Scientist: The target is a ferritin/DPS domain-containing protein from Cytophagia.

Target sequence: MEILNKTAVVEKLNQLLINYQVHYQNLRLFHWNVKGPFFFILHEKFEELYNEAALKIDEVAERILALDGTPKGSLKNILANANVESYAELLEANKMVSAIVDANKVLIENVDELLKEANQIGDEGTLDIFTSYIQELQKQNWMLKSFLN

Starting minibinder: HEKEKIDVEIVFDENLEKFADVDAELKNGREIKVDLTKKKLKLYLKDKKGEEQSKVIKLEDKEQRRIGVEFAEFFLKAVAKQFGIEINIDVEEN

Backbone model:
Amino acid sequence: MEILNKTAVVEKLNQLLINYQVHYQNLRLFHWNVKGPFFFILHEKFEELYNEAALKIDEVAERILALDGTPKGSLKNILANANVESYAELLEANKMVSAIVDANKVLIENVDELLKEANQIGDEGTLDIFTSYIQELQKQNWMLKSFLN
Amino acid sequence: HEKEKIDVEIVFDENLEKFADVDAELKNGREIKVDLTKKKLKLYLKDKKGEEQSKVIKLEDKEQRRIGVEFAEFFLKAVAKQFGIEINIDVEEN
């Protein structure tokens, strides 16, 4: 595939990266501040999730580099362009869980768009890495939604 | 003089109705319970202040049951860490 055709894939990767960065920080903030019912479980789960998000951030950034793109990482750029909501530290535990569910939906949409662009140009490397993100995010959302009930 | 220990067995087998049944009474009135069946995951804990917390999650298909096994294991490890107890979990899948 041609370098010009990779531009759309790199743009989708950078959008995904930006949204994961906001999601990562929200998860850390929630981990630090969660109180109330099932505090111990949510405290540990939010930490597990932000550690996973940190690994995903690195994987996305490395794929951008592999495609000769530049990962976007400035806080100014992230806040200007993110689709994931940035939250304040004072949320009820159920609202924290709802926020994670909503963020995962945004991430799923980003990955769907990324996979469409990668498929159009035959970017098998991007397809191979990111196809599993959908299932993983959907699995997380099923459990988190069930926990809210 | 040592940490309290609990041993847990989880058997994920679609031919069984029950996959785990944990009922641990600990020092200072603390309790941990897990009831994991084909149809539900029930979680319960009681801390040293006597505060009780429970959750029931319905399991409707094989994938949800697998996630339920994973979450039961996660719950037990997380509570064990917070309570400062040693836990040994053996997960068998058939």

Colleague: Nothing here has been assayed; the structures and all effects on binding are computed predictions.

Scientist: The first trial is S54A, on the binder's strand 5, where serine only grazes the target's F38. Would it bind any differently from the starting design?

Colleague: No, predicted binding is essentially the same. Alanine also just brushes F38, so the hydroxyl seems to contribute little. The starting design remains the template, the best so far, on which the next substitution is made.

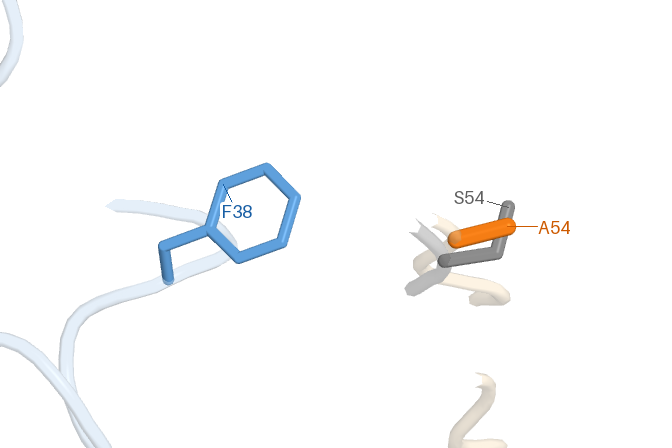
S54A beside the target's F38, with the old side chain in gray, the new one in orange and target residues in blue. Here and below, any dashes link polar atoms that lie close in one sampled model; the discussion ignores those that don't recur across predictions.

Scientist: In the binder's helix 1, Q82 rests against the target's F40. Which direction does binding move with Q82H?

Colleague: Upward, in the prediction. Histidine keeps F40 and adds the target's F39, while the binder's F71 picks up the target's F147. A flat ring probably suits these aromatic neighbors better than a flexible amide does. Q82H joins the template.

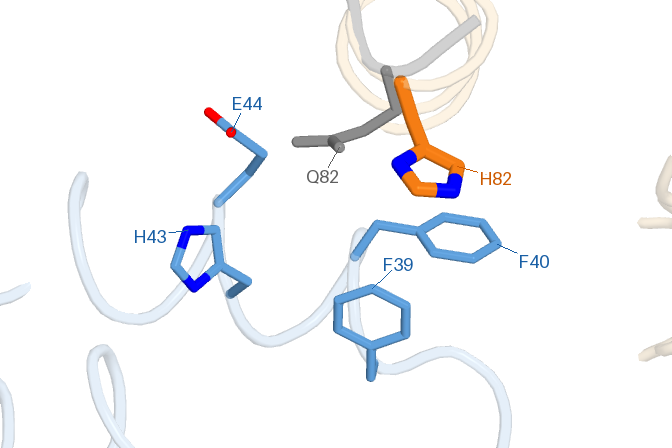
Q82H with the target's F39, F40, H43 and E44.

Scientist: F71, in the same helix, lies against the target's M143 and F147. Is the binder improved by F71L?

Colleague: It appears not; predicted binding worsens. Leucine retains F147 but loses M143, and new contacts from the binder's F74 and A78 to the target's I41 don't compensate. The smaller side chain likely cannot span this hydrophobic patch, so F71 stays.

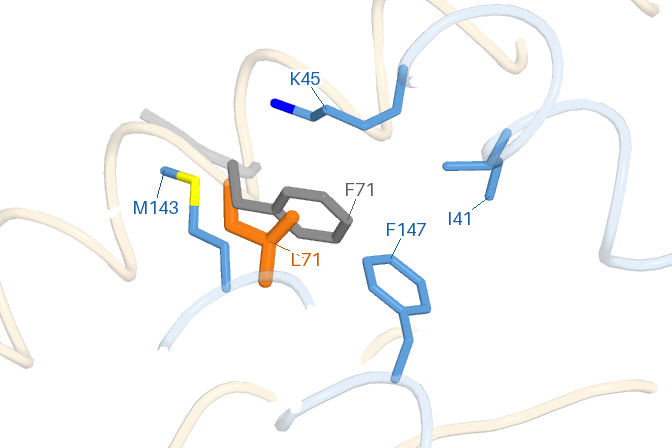
F71L with the target's I41, K45, M143 and F147.

Scientist: On strand 5, the binder's Q53 touches the target's P37 and F38 and hydrogen-bonds to the F38 backbone. With Q53Y, does the binder become less sticky?

Colleague: No, it is predicted to be about equally sticky. Tyrosine contacts F38 and the target's I41, giving up P37 and the hydrogen bond. Elsewhere, the binder's H82 loses F39, and its K55 loses packing but gains a hydrogen bond. Gains and losses may cancel, and the template keeps glutamine.

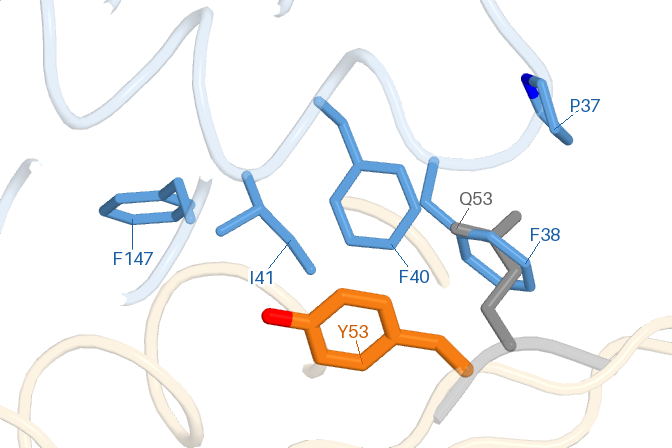
Q53Y with the target's P37, F38, F40, I41 and F147.

Scientist: The binder's L45, on strand 4, meets the target's F38 and F40. Could L45I give a tighter hold?

Colleague: No, the modelled hold stays similar. Isoleucine reaches the same two rings, suggesting that either branched hydrophobic shape serves. Leucine is kept.

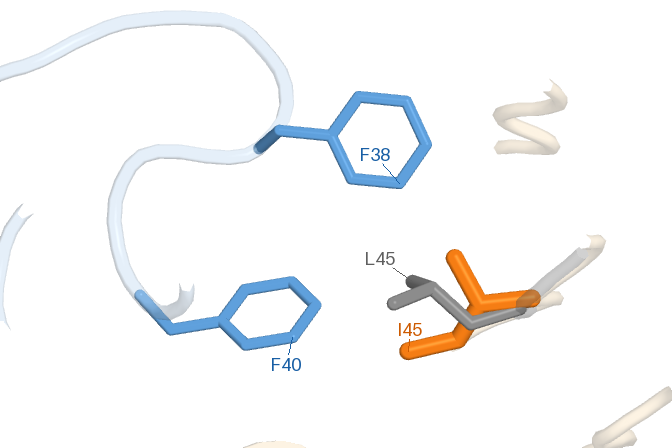
L45I with the target's F38 and F40.

Scientist: I67, in the binder's helix 1, sits against the target's K139, W142 and M143. Would I67W bind any differently from the template?

Colleague: Yes, more strongly, by prediction. Tryptophan keeps K139 and W142 and trades M143 for the target's Q138. Its broad ring plausibly covers more of this helix, lying against both an aromatic neighbor and the aliphatic stems of polar ones. The binder's L59 also gains W142, and its K55 switches its backbone hydrogen bond from the target's F147 to S146. The template now carries I67W/Q82H.

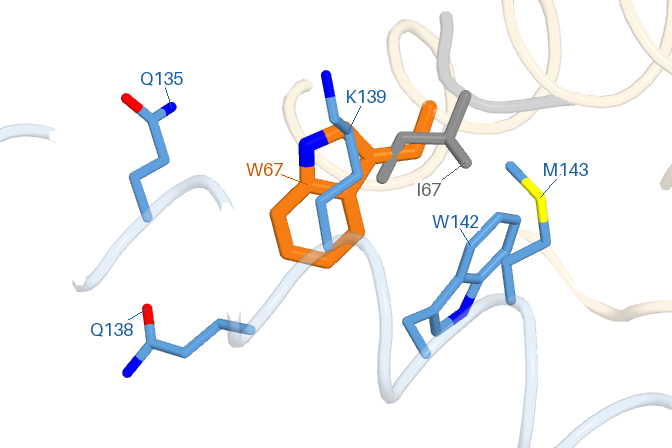
I67W with the target's Q135, Q138, K139, W142 and M143.

Scientist: N28 is in a binder loop, with no steady contact to the target. Which direction does binding move with N28G?

Colleague: Nowhere; the prediction stays flat. Glycine makes no lasting contact either, and any added flexibility seems not to matter. The template is unchanged.

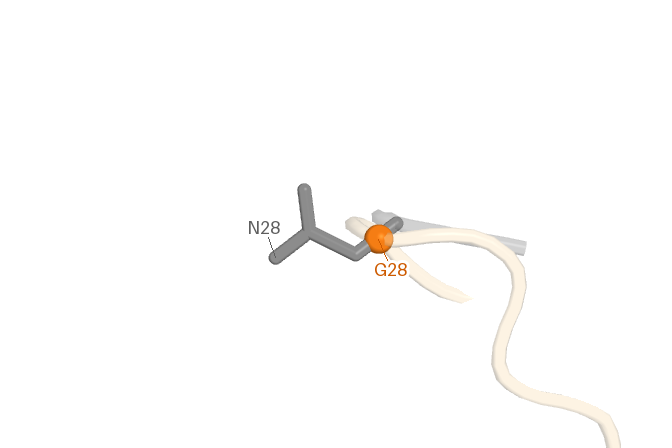
N28G, with no target residue near enough to be drawn.

Scientist: The binder's F74, in helix 1, lies along the target's E44, K45 and E48. Is the design improved by F74L?

Colleague: It appears not; computed binding weakens. Leucine keeps E44 and K45 but touches the target's I41 in place of E48. Charged side chains have hydrocarbon stems, and a phenyl ring may cover those more fully than leucine can. F74 is retained.

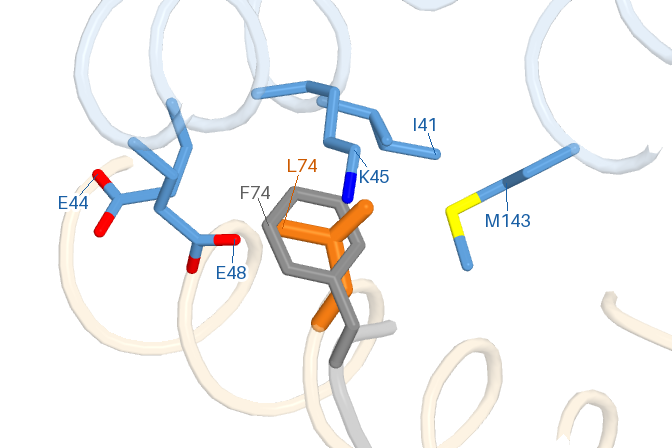
F74L with the target's I41, E44, K45, E48 and M143.

Scientist: One helical turn along, the binder's A78 touches the target's E44. With A78L, does it become less sticky?

Colleague: Yes, it is predicted to be far less sticky. Leucine reaches the target's F40 and I41 as well as E44, but the binder's K81 stops packing against E44 and its H82 loses F39. The extra bulk probably wedges the helices apart where they approach closely. Alanine stays.

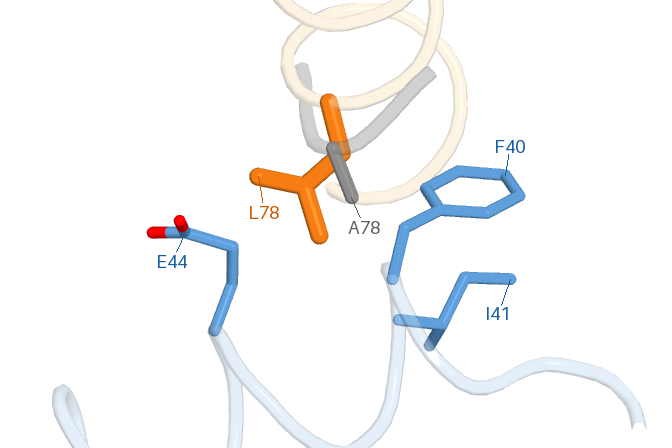
A78L with the target's F40, I41 and E44.

Scientist: Next door, the binder's V79 contacts the target's F40. Could V79W give a tighter hold?

Colleague: No, the expected hold is similar. Tryptophan still touches only F40, so its additional surface seems to go largely unused. Other contacts reshuffle, including loss of the hydrogen bond from the binder's Q53, without a net effect. The template keeps valine.

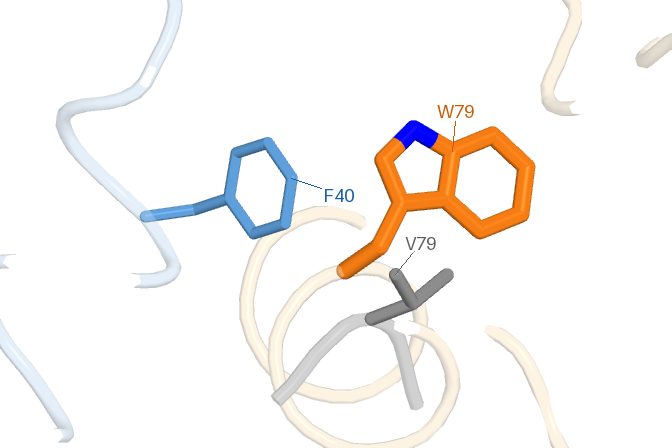
V79W with the target's F40.

Scientist: Now Q53Y is tried on the I67W/Q82H template, where glutamine again touches the target's P37 and F38 and bonds to the F38 backbone. Would it bind any differently?

Colleague: Yes, this time it is predicted to bind more strongly. Tyrosine meets the target's F38 and I41, as before. The binder's E51 gains F38 and its F71 gains S146, although a few other contacts lapse. The two templates differ only by I67W, so tryptophan may seat the binder in a way that lets this ring pay off; the contacts don't settle how. Q53Y is carried forward.

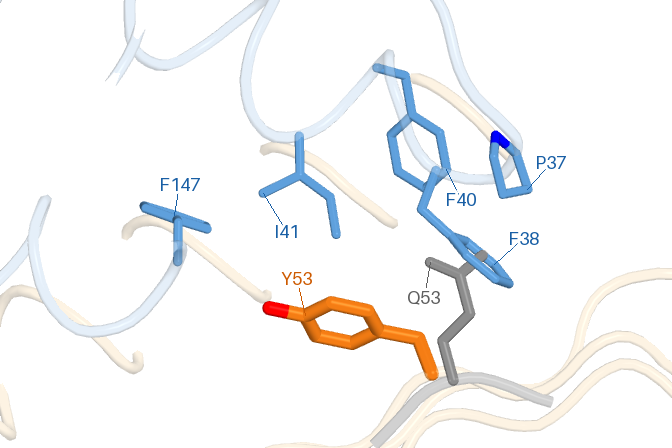
Q53Y with the target's P37, F38, F40, I41 and F147.

Scientist: The binder's L59, in a loop, leans on the target's W142. Which direction does binding move with L59V?

Colleague: It stays level in the prediction. Valine still reaches W142, so a shorter hydrophobic side chain appears sufficient. Leucine remains in the template.

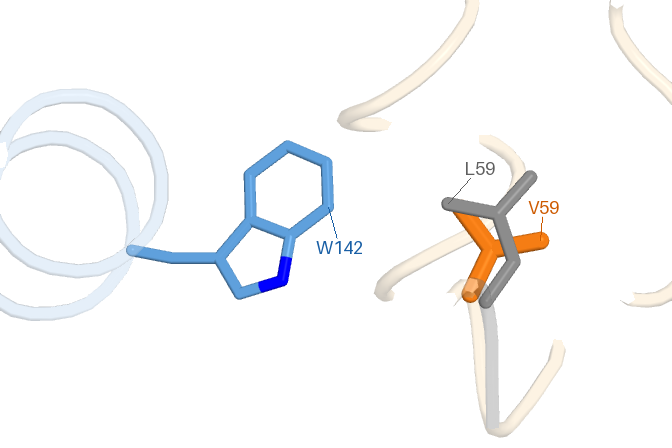
L59V with the target's W142.

Scientist: E52, on the binder's strand 5, hardly meets the target's F38. Is the binder improved by E52M?

Colleague: It appears not; predicted binding is about the same. Methionine only skims F38 too, and added hydrophobicity presumably offers little where it isn't buried. Glutamate is kept.

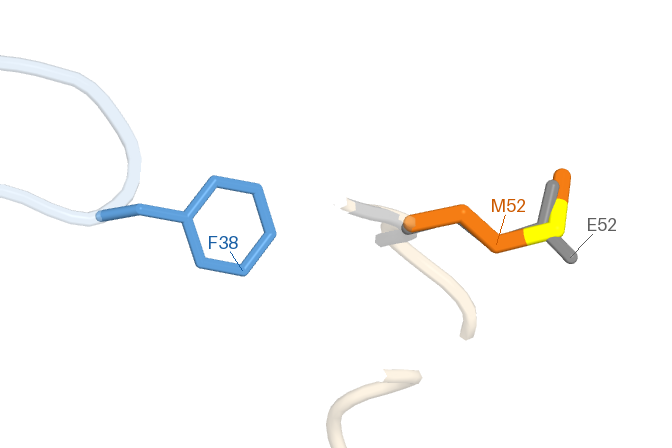
E52M with the target's F38.

Scientist: The binder's Y53 rests on the target's F38 and I41. With Y53F, does it become less sticky?

Colleague: No, it is modelled as about equally sticky. Phenylalanine keeps both contacts, which suggests that the ring matters here and the hydroxyl is dispensable. The template holds on to tyrosine.

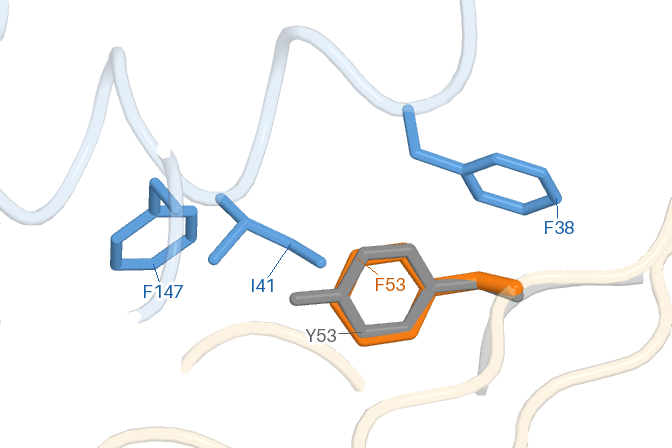
Y53F with the target's F38, I41 and F147.

Scientist: G68, in the binder's helix 1, makes only glancing contact with the target's W142. Could G68W give a tighter hold?

Colleague: No, the predicted hold is much looser. The new tryptophan presses on the target's W142 and S146, but the binder's I57 and L59 both lose W142, and its E70 no longer packs against K139. Glycine probably leaves the room that lets the target's ring settle among those neighbors, so it stays.

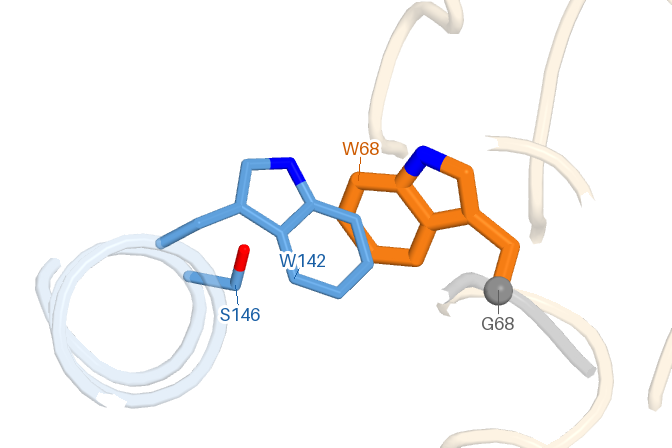
G68W with the target's W142 and S146.

Scientist: Which design comes out best overall?

Colleague: The one carrying Q53Y/I67W/Q82H. It is predicted to bind far better than the starting design, with a confidently modelled interface.

Final sequence: HEKEKIDVEIVFDENLEKFADVDAELKNGREIKVDLTKKKLKLYLKDKKGEEYSKVIKLEDKEQRRWGVEFAEFFLKAVAKHFGIEINIDVEEN

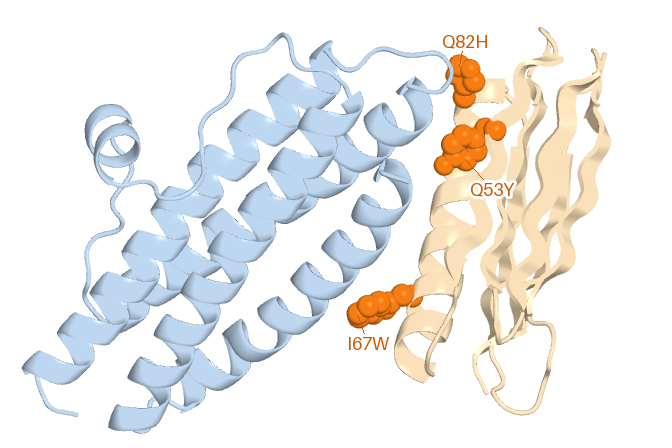
The whole final complex, with the target in pale blue, the binder in pale orange and side chains that differ from the start as orange spheres.

Scientist: So what does this target want from a binder?

Colleague: The predictions favor rings over its aromatic and hydrophobic patches. On the binder, that means histidine at 82 against the target's F40, tryptophan at 67 across Q138, K139 and W142, and, with that tryptophan present, tyrosine or phenylalanine at 53 against F38 and I41. Phenylalanine is preferred over leucine both at 71, facing the target's M143 and F147, and at 74, along I41, E44 and K45.

Binder positions 45 and 59 accept similar aliphatic side chains, and I57 helps cover the target's W142. The model also retains salt bridges from the binder's E70 and K81 to the target's K139 and E44, and a hydrogen bond from the binder's K55 to the S146 backbone, though no trial substitutes those residues.

The substitutions at binder positions 28, 52, 54 and 79 bring no predicted gain. Above all, the predictions favor keeping G68 and A78 small: a bulky side chain at either makes contacts of its own but appears to disrupt those of its neighbors.